# Nanobody mutations against a 4Fe-4S ferredoxin domain protein

The target is a 4Fe-4S ferredoxin iron-sulfur binding domain-containing protein from Thermodesulfobium.

Target sequence: MRLKINPKKCIGCQKCMDACKEINNSPESRIFISKNESTESFKITYCTMCGICEKVCPVKAIDRRKGVIDINPDACVGCKTCYYMCPFGAIEMISRQSTHYVKIIAQKCNLCEKNNFVAACAQACPTEAIVQAAAISTE

Starting nanobody, numbered sequentially rather than by an antibody scheme: QVQLQESGGGLVQAGGSLRLSCAASGSSIEDLLMGWYRQAPGKQRELVAVILLTKIFYADSVKGRFTISRDNAKNTVYLQMDSLRPEDTAVYYCNADGYLEEYREYWGQGTQVTVSS

Structure prediction before any mutation:
Amino acid sequence: MRLKINPKKCIGCQKCMDACKEINNSPESRIFISKNESTESFKITYCTMCGICEKVCPVKAIDRRKGVIDINPDACVGCKTCYYMCPFGAIEMISRQSTHYVKIIAQKCNLCEKNNFVAACAQACPTEAIVQAAAISTE
Amino acid sequence: QVQLQESGGGLVQAGGSLRLSCAASGSSIEDLLMGWYRQAPGKQRELVAVILLTKIFYADSVKGRFTISRDNAKNTVYLQMDSLRPEDTAVYYCNADGYLEEYREYWGQGTQVTVSS
Repeated sequence: MRLKINPKKCIGCQKCMDACKEINNSPESRIFISKNESTESFKITYCTMCGICEKVCPVKAIDRRKGVIDINPDACVGCKTCYYMCPFGAIEMISRQSTHYVKIIAQKCNLCEKNNFVAACAQACPTEAIVQAAAISTE
Repeated sequence: QVQLQESGGGLVQAGGSLRLSCAASGSSIEDLLMGWYRQAPGKQRELVAVILLTKIFYADSVKGRFTISRDNAKNTVYLQMDSLRPEDTAVYYCNADGYLEEYREYWGQGTQVTVSS
């Protein structure tokens, strides 16, 4: 179910970021492409589903379900603990508008839960630099 | 599959120190989320410390007194416990997480730490 990343296949086209924005109906992508200027290579920033953010959240706004780590935006209080603790840089702090105020919350990849866990970024990648692992082998 | 064996627990006077070890076998712990948890009688198991790559997190109750570390060559995680207090009395468990594709946590059997006045 998790993403498998081969950055040597990345051509920097950013179609993964566009697909992520579209499937989540969001101006912010949850996967990021950056270029290493010195080596002319690309870095793909993504969530590995390692779970450190879930363990450190002081209000327990982050849960694990079937190997997917997901943030409940209604429970998040914006403390930034998970943002600082992610060794991969895969969590962003974003503004969430409500009728009367703006709230800052954490946002991360949830493996496209609303798309039945079919990762839009992997489907969009033309070079297979981003692929989604098969769910379970019974062999 | 990872197997975890804790050691280093025991009886110690308040203000004293202990070093817990968690020896792992079956797979390398280098890229795993490793941690220490504890459970006092009548209480829920609580997080003490976790380590993943360069990131370390401590519960507020132990910050400044406990140090988690990892020796990848020995495939071992440590918990140095200084300035021990009676409220640190608990069974301490080693945990490994994020090792398998689906999800899996591995737990040791636990080691007792008792801090007397």

All structures and binding outcomes here are computed predictions, with no experimental measurements behind them.

## Trial 1: Y103D

With Y103D in CDR3, predicted binding improves. The tyrosine rests against target G67, whereas the aspartate forms a salt bridge with target R64, and the backbone of binder L100 gains a hydrogen bond to target R2. Pairing opposite charges plausibly explains the gain. The mutation is carried forward.

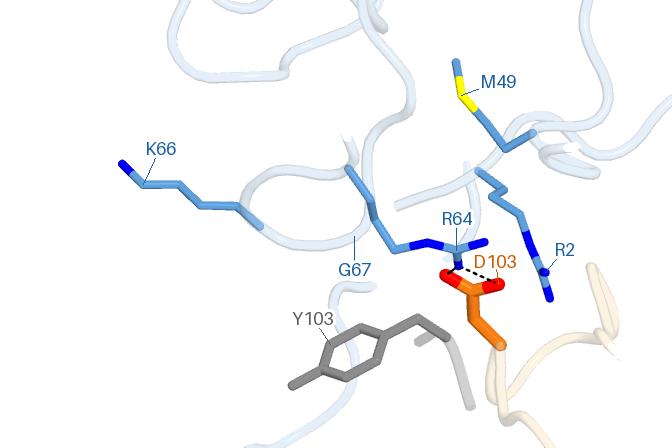
Y103D near target R2, M49 and R64, with the old side chain gray, the new one orange and target residues blue. Each close-up shows one of several predicted models, with close polar atoms joined by dashes; some don't hold up in repeat predictions, and the text doesn't count them.

## Trial 2: L33W, K55F, L100W, D103Q

Introducing L33W, K55F, L100W and D103Q brings a large decline in predicted binding, and the complex cannot be modelled reliably. Before mutation, binder L33 in CDR1 lies against target I52 and K55, and binder K55 in CDR2 hydrogen-bonds to the target Y84 backbone. Phenylalanine cannot supply that bond, glutamine removes the charge facing target R64, and the tryptophans add bulk. Any of these could contribute.

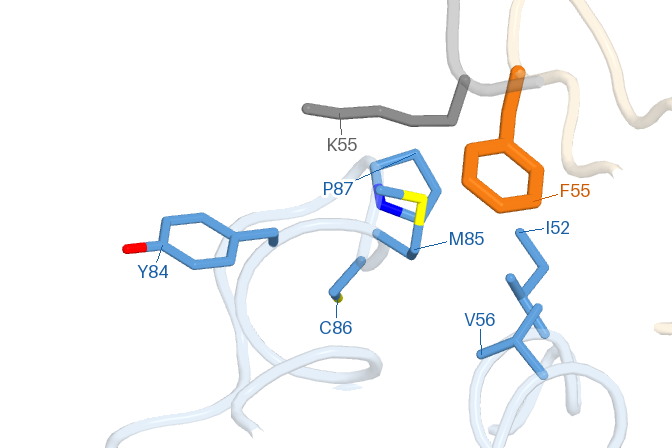
Binder K55F beside target Y84, M85 and P87.

## Trial 3: V50N, Y99G

Compared with the best design so far, V50N with Y99G gives looser predicted binding. Binder V50 contacts target I52, while Y99 covers target T48, M49, C50 and F88. Both replacements only graze the target, and framework Y37 loses its hydrogen bond to target K55. Reduced nonpolar contact is a likely cause.

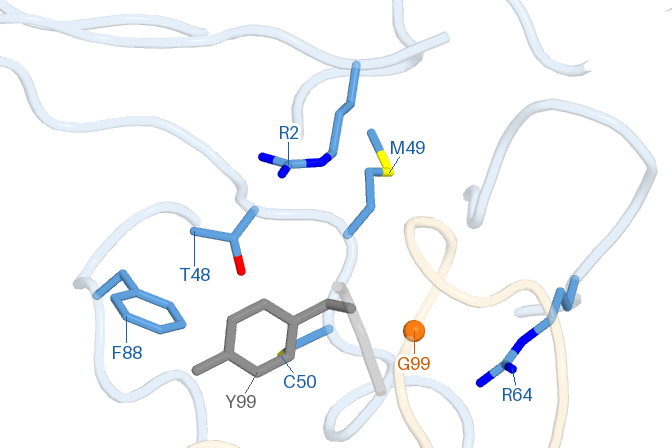
Y99G near target T48, M49, C50 and F88.

## Trial 4: F57K, G98N, D103Y, E105Q

For F57K, G98N, D103Y and E105Q together, predicted binding suffers greatly. Binder K57 keeps the contacts with target V56 and M85 but brings a charge to that nonpolar patch, and position 98 still makes no stable contact. Y103 trades the salt bridge with target R64 for packing, Q105 gives up the bridge to target K55, and binder V50 loses target I52. The individual costs cannot be separated.

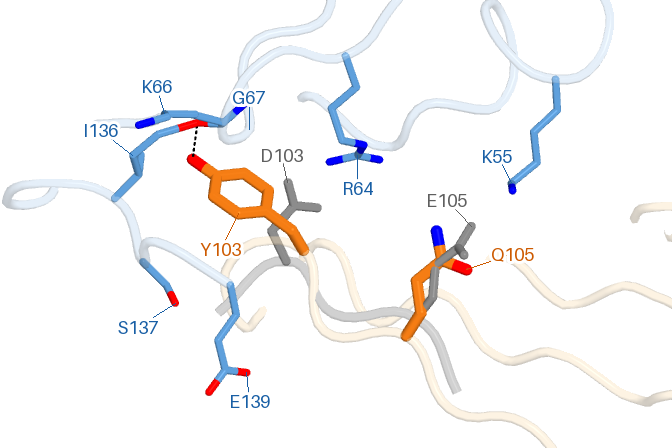
D103Y and E105Q near target K55, R64, G67 and I136.

## Trial 5: K55R, F57H

Introducing K55R and F57H in CDR2 lowers predicted binding. Arginine preserves the hydrogen bond to the target Y84 backbone, but histidine keeps only target V56 and loses M85. Binder V50 and Y99 also lose target I52 and C50, respectively. Thinner hydrophobic packing may outweigh a new hydrogen bond from D103 to the target G67 backbone.

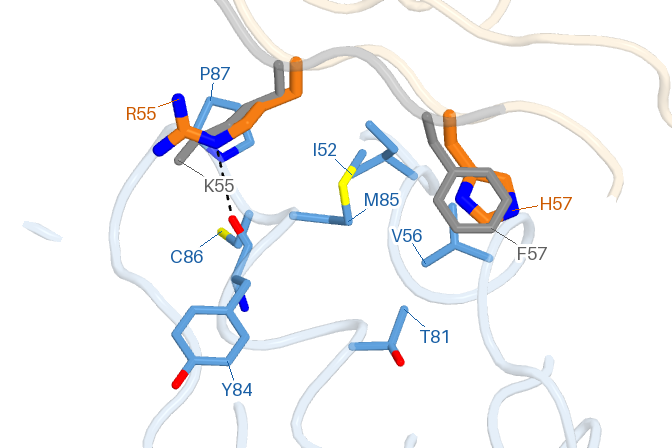
Binder K55R and F57H beside target V56, Y84, M85 and P87.

## Trial 6: L52F, D97Q

Relative to the best design so far, L52F with D97Q produces far looser predicted binding, with no dependable placement on the target. Binder L52 normally fits among target C50, I52 and P87, where a ring may be too bulky. Glutamine at 97 also lacks the charge that pairs with target R64.

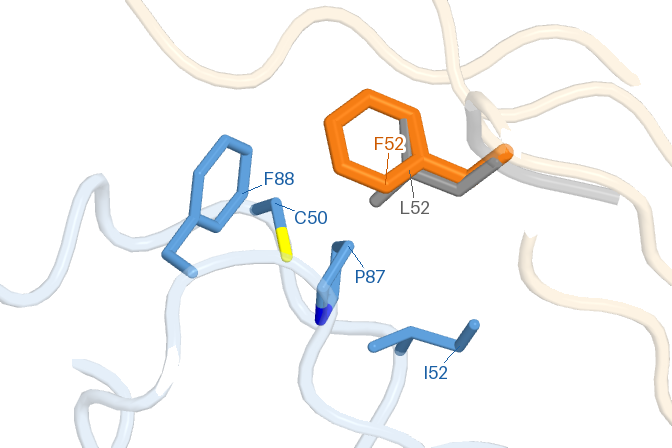
L52F, overlaid on the earlier design's pose, near target C50, I52, P87 and F88.

## Trial 7: L52F, L53I, F57E, Y99N

With L52F, L53I, F57E and Y99N, predicted binding falls sharply. The CDR2 replacements retain their contacts, and binder F52 even adds target F88. However, E57 puts a charge against target V56 and M85, and N99 abandons the tyrosine's broad patch, just brushing target R2. Keeping the same neighbors apparently does not ensure suitable chemistry.

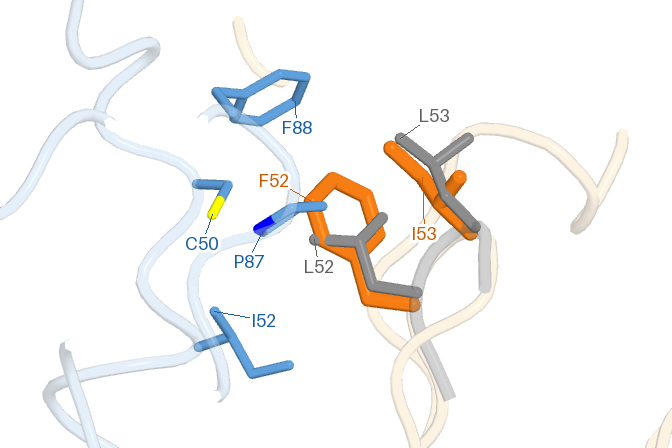
L52F and L53I against target C50, I52, P87 and F88.

## Trial 8: F57I, L100I, D103N, E105Q

Introducing F57I, L100I, D103N and E105Q causes a steep decline in predicted binding and leaves the pose uncertain. The two amides remove the charges paired with target R64 and K55, and position 57 loses its ring over target V56 and M85. Chemically modest substitutions may thus add up.

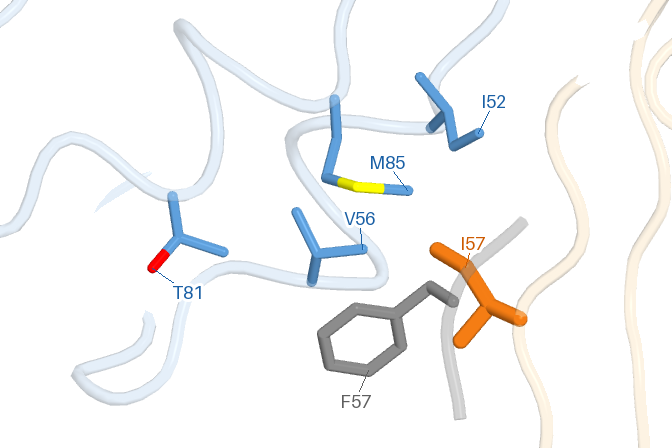
F57I near target I52, V56, T81 and M85.

## Trial 9: L53I, D97E, L100S, E105L

Against the best design so far, L53I, D97E, L100S and E105L give much looser predicted binding, without a trustworthy pose. Leucine cannot replace the E105 salt bridge to target K55, and glutamate lengthens the side chain facing target R64. The other mutations alter residues that meet target P87, F88 and R2, so the cause is unresolved.

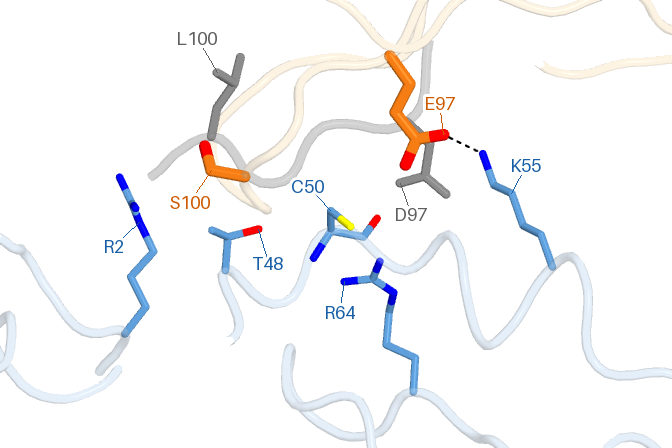
D97E and L100S near target R2, K55 and R64.

## Trial 10: L33Y, L52V, D97L, Y99D

For L33Y, L52V, D97L and Y99D, predicted binding suffers heavily, and no reliable complex emerges. The leucines flanking target I52 become larger and smaller, respectively. Position 97 loses its charge beside target R64, while position 99 gains one at a largely nonpolar patch. Both shape and polarity are probably mismatched.

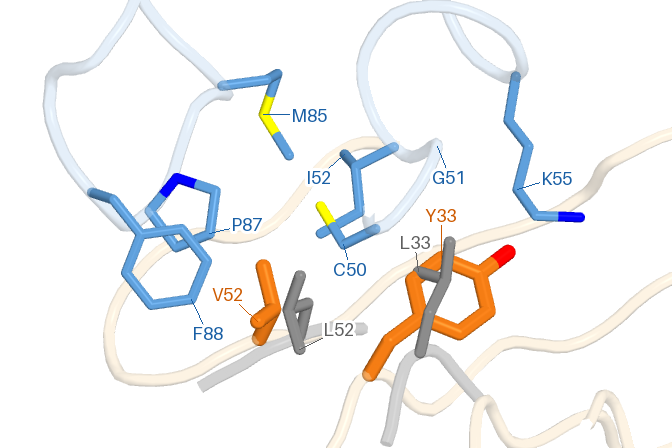
L33Y and L52V around target C50, I52, K55 and P87.

## Trial 11: L33D, Y99I

Introducing L33D and Y99I leads to a large drop in predicted binding, again with no settled pose. Aspartate replaces a leucine lying on target I52, and isoleucine is unlikely to span target T48, C50 and F88 as tyrosine does. Nearby target K55 does not appear to make the added negative charge worthwhile in this pair.

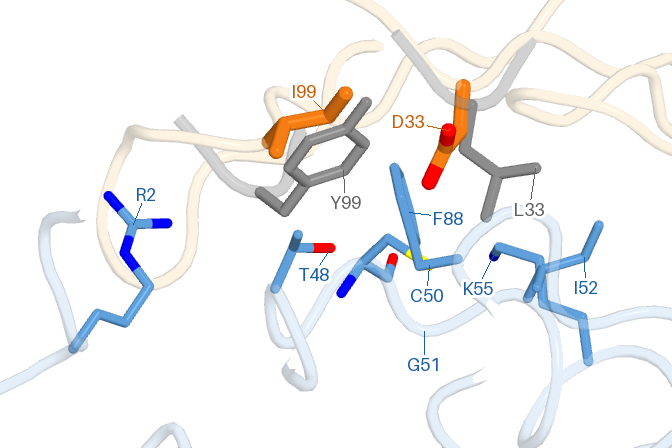
Y99I and L33D, overlaid on the earlier design's pose, near target T48, C50, I52, K55 and F88.

## Trial 12: T54D, G98A

Compared with the best design so far, T54D with G98A produces tighter predicted binding. Neither original residue has a stable target contact; afterward D54 only grazes target P87, and A98 still has none. Elsewhere, binder L100 packs against target R2, and R104 hydrogen-bonds to the backbones of target M49 and C50. The effect may be indirect, perhaps through a less flexible CDR3. Both mutations are kept.

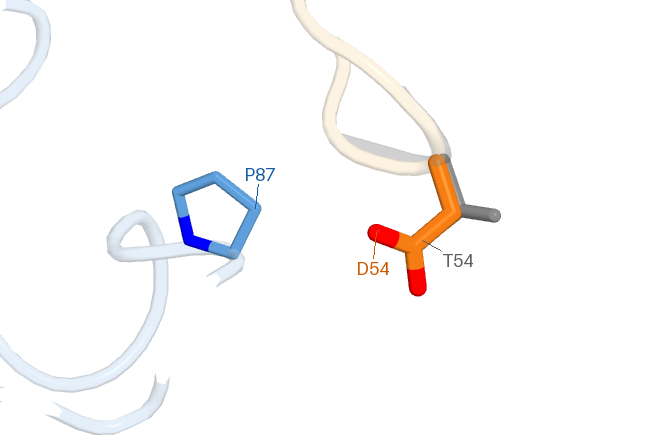
T54D beside target P87.

## Trial 13: L33F, F57W, D97R, L100V

With L33F, F57W, D97R and L100V, predicted binding weakens greatly. The larger rings retain their predecessors' contacts, but R97 puts a positive charge against target R64, replacing a salt bridge. V100 loses the backbone bond to target R2, and binder R104 loses its new hydrogen bonds. Repulsion and a disturbed CDR3 may outweigh the bridges that D103 forms with target R2 and R64.

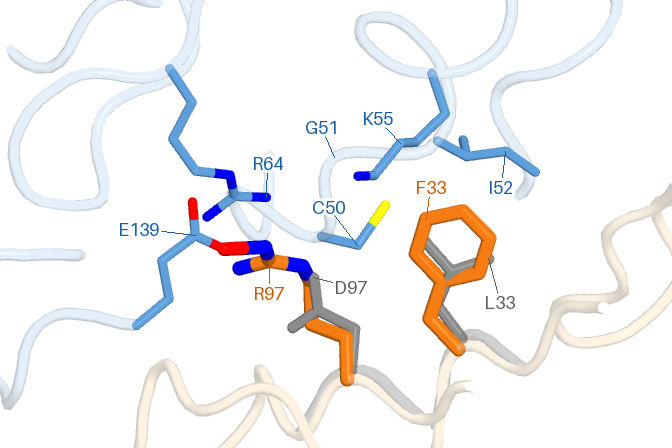
D97R and L33F near target G51, I52, K55 and R64.

## Trial 14: I29V, N95D, D103Y, E105R

Introducing I29V, N95D, D103Y and E105R improves predicted binding. D95 turns a glancing contact with target K55 into a salt bridge, binder D97 switches from target R64 to that lysine, and framework L47 packs against it. Y103 rests on target R64, replacing an aspartate that no longer has a stable contact, while position 29 stays off the interface. R105 exchanges a salt bridge to target K55 for a like charge nearby, which the aspartates may offset. All four mutations are carried forward, though none can be credited alone.

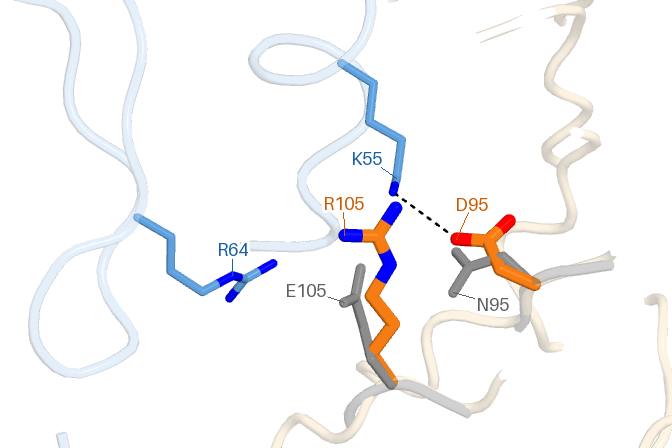
E105R and N95D near target K55 and R64.

## Trial 15: L33W, F57H

Relative to the best design so far, L33W with F57H gives far looser predicted binding and no credible pose. Tryptophan may crowd the space L33 occupies beside target I52 and K55. Histidine is smaller and more polar than F57, which now covers target V56, T81 and M85.

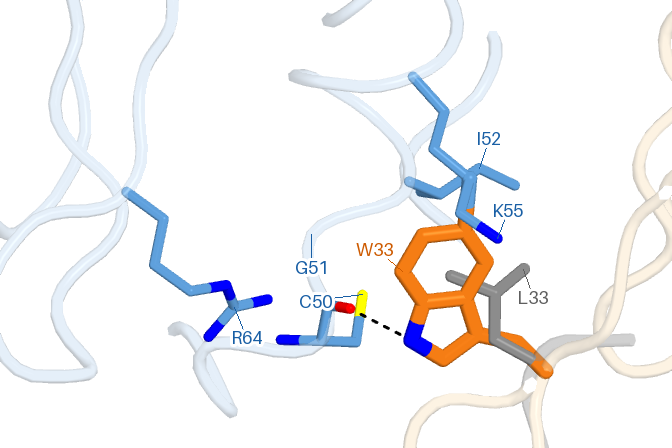
L33W near target G51, I52 and K55.

## Trial 16: D97M, Y99I, Y103D, R105D

For D97M, Y99I, Y103D and R105D, predicted binding drops steeply. Both new aspartates form salt bridges with target R64, but M97 loses the bridge to target K55. I99 gains a backbone bond to target R2 and keeps C50, yet loses T48 and F88. Extra charge pairing at target R64 apparently cannot compensate.

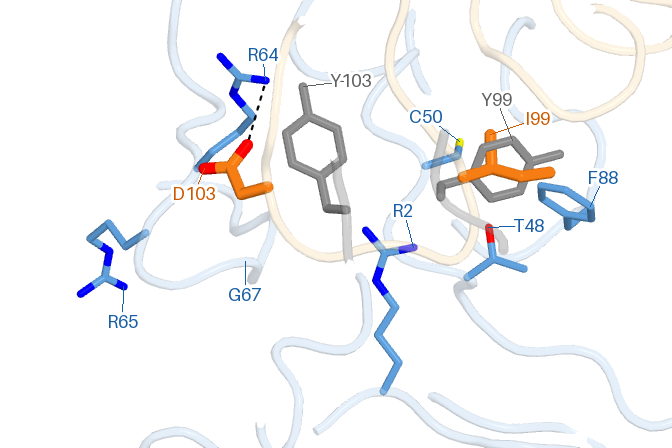
Y99I and Y103D near target T48, C50, R64 and F88.

## Trial 17: E102D, R105E

Introducing E102D and R105E reduces predicted binding. Position 102, previously without stable contact, just brushes target R2 and I136, and E105 restores a salt bridge to target K55. However, binder D97 moves from that lysine back to target R64, L47 loses the lysine, and Y103 loses R64. This rearrangement may cost more than the bridge provides.

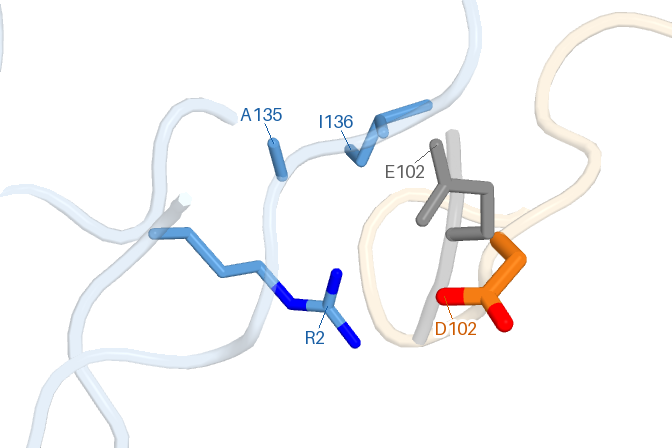
E102D near target R2, A135 and I136.

## The final design

The best design overall comes from trial 14. It differs from the start by I29V, T54D, N95D, G98A and E105R, with position 103 back to tyrosine. Its predicted binding is far better than the start's, and its interface is modelled with confidence.

Final sequence: QVQLQESGGGLVQAGGSLRLSCAASGSSVEDLLMGWYRQAPGKQRELVAVILLDKIFYADSVKGRFTISRDNAKNTVYLQMDSLRPEDTAVYYCDADAYLEEYRRYWGQGTQVTVSS

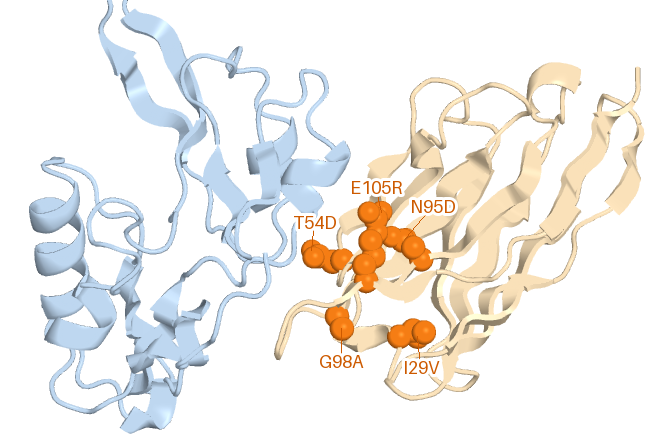
The final complex, with the target pale blue, the binder pale orange and side chains that differ from the start as orange spheres.

## What the target wants from a binder

The predictions favor a hydrophobic core of the original shape: binder L33, V50 and L52 around target I52, L53 on target P87 and F88, F57 on target V56, T81 and M85, and Y99 across target T48, C50 and F88. Every variant altering these residues is predicted to bind less well, although each carries several mutations.

Around this core, the predictions favor binder K55 hydrogen-bonding to the target Y84 backbone, and aspartates at 95 and 97 pairing with target K55, supported by framework Y37 and L47. The backbones of binder L100 and E101 engage target R2, and E101 also pairs with target K4. Position 103 can meet target R64 with aspartate or tyrosine, depending on its surroundings, and position 105 need not be acidic in the design carrying D95.

The models argue against bulkier or charged residues in the core, smaller side chains at 99, and replacing D97, particularly with a positive charge. They also suggest that added salt bridges are a poor trade for lost packing.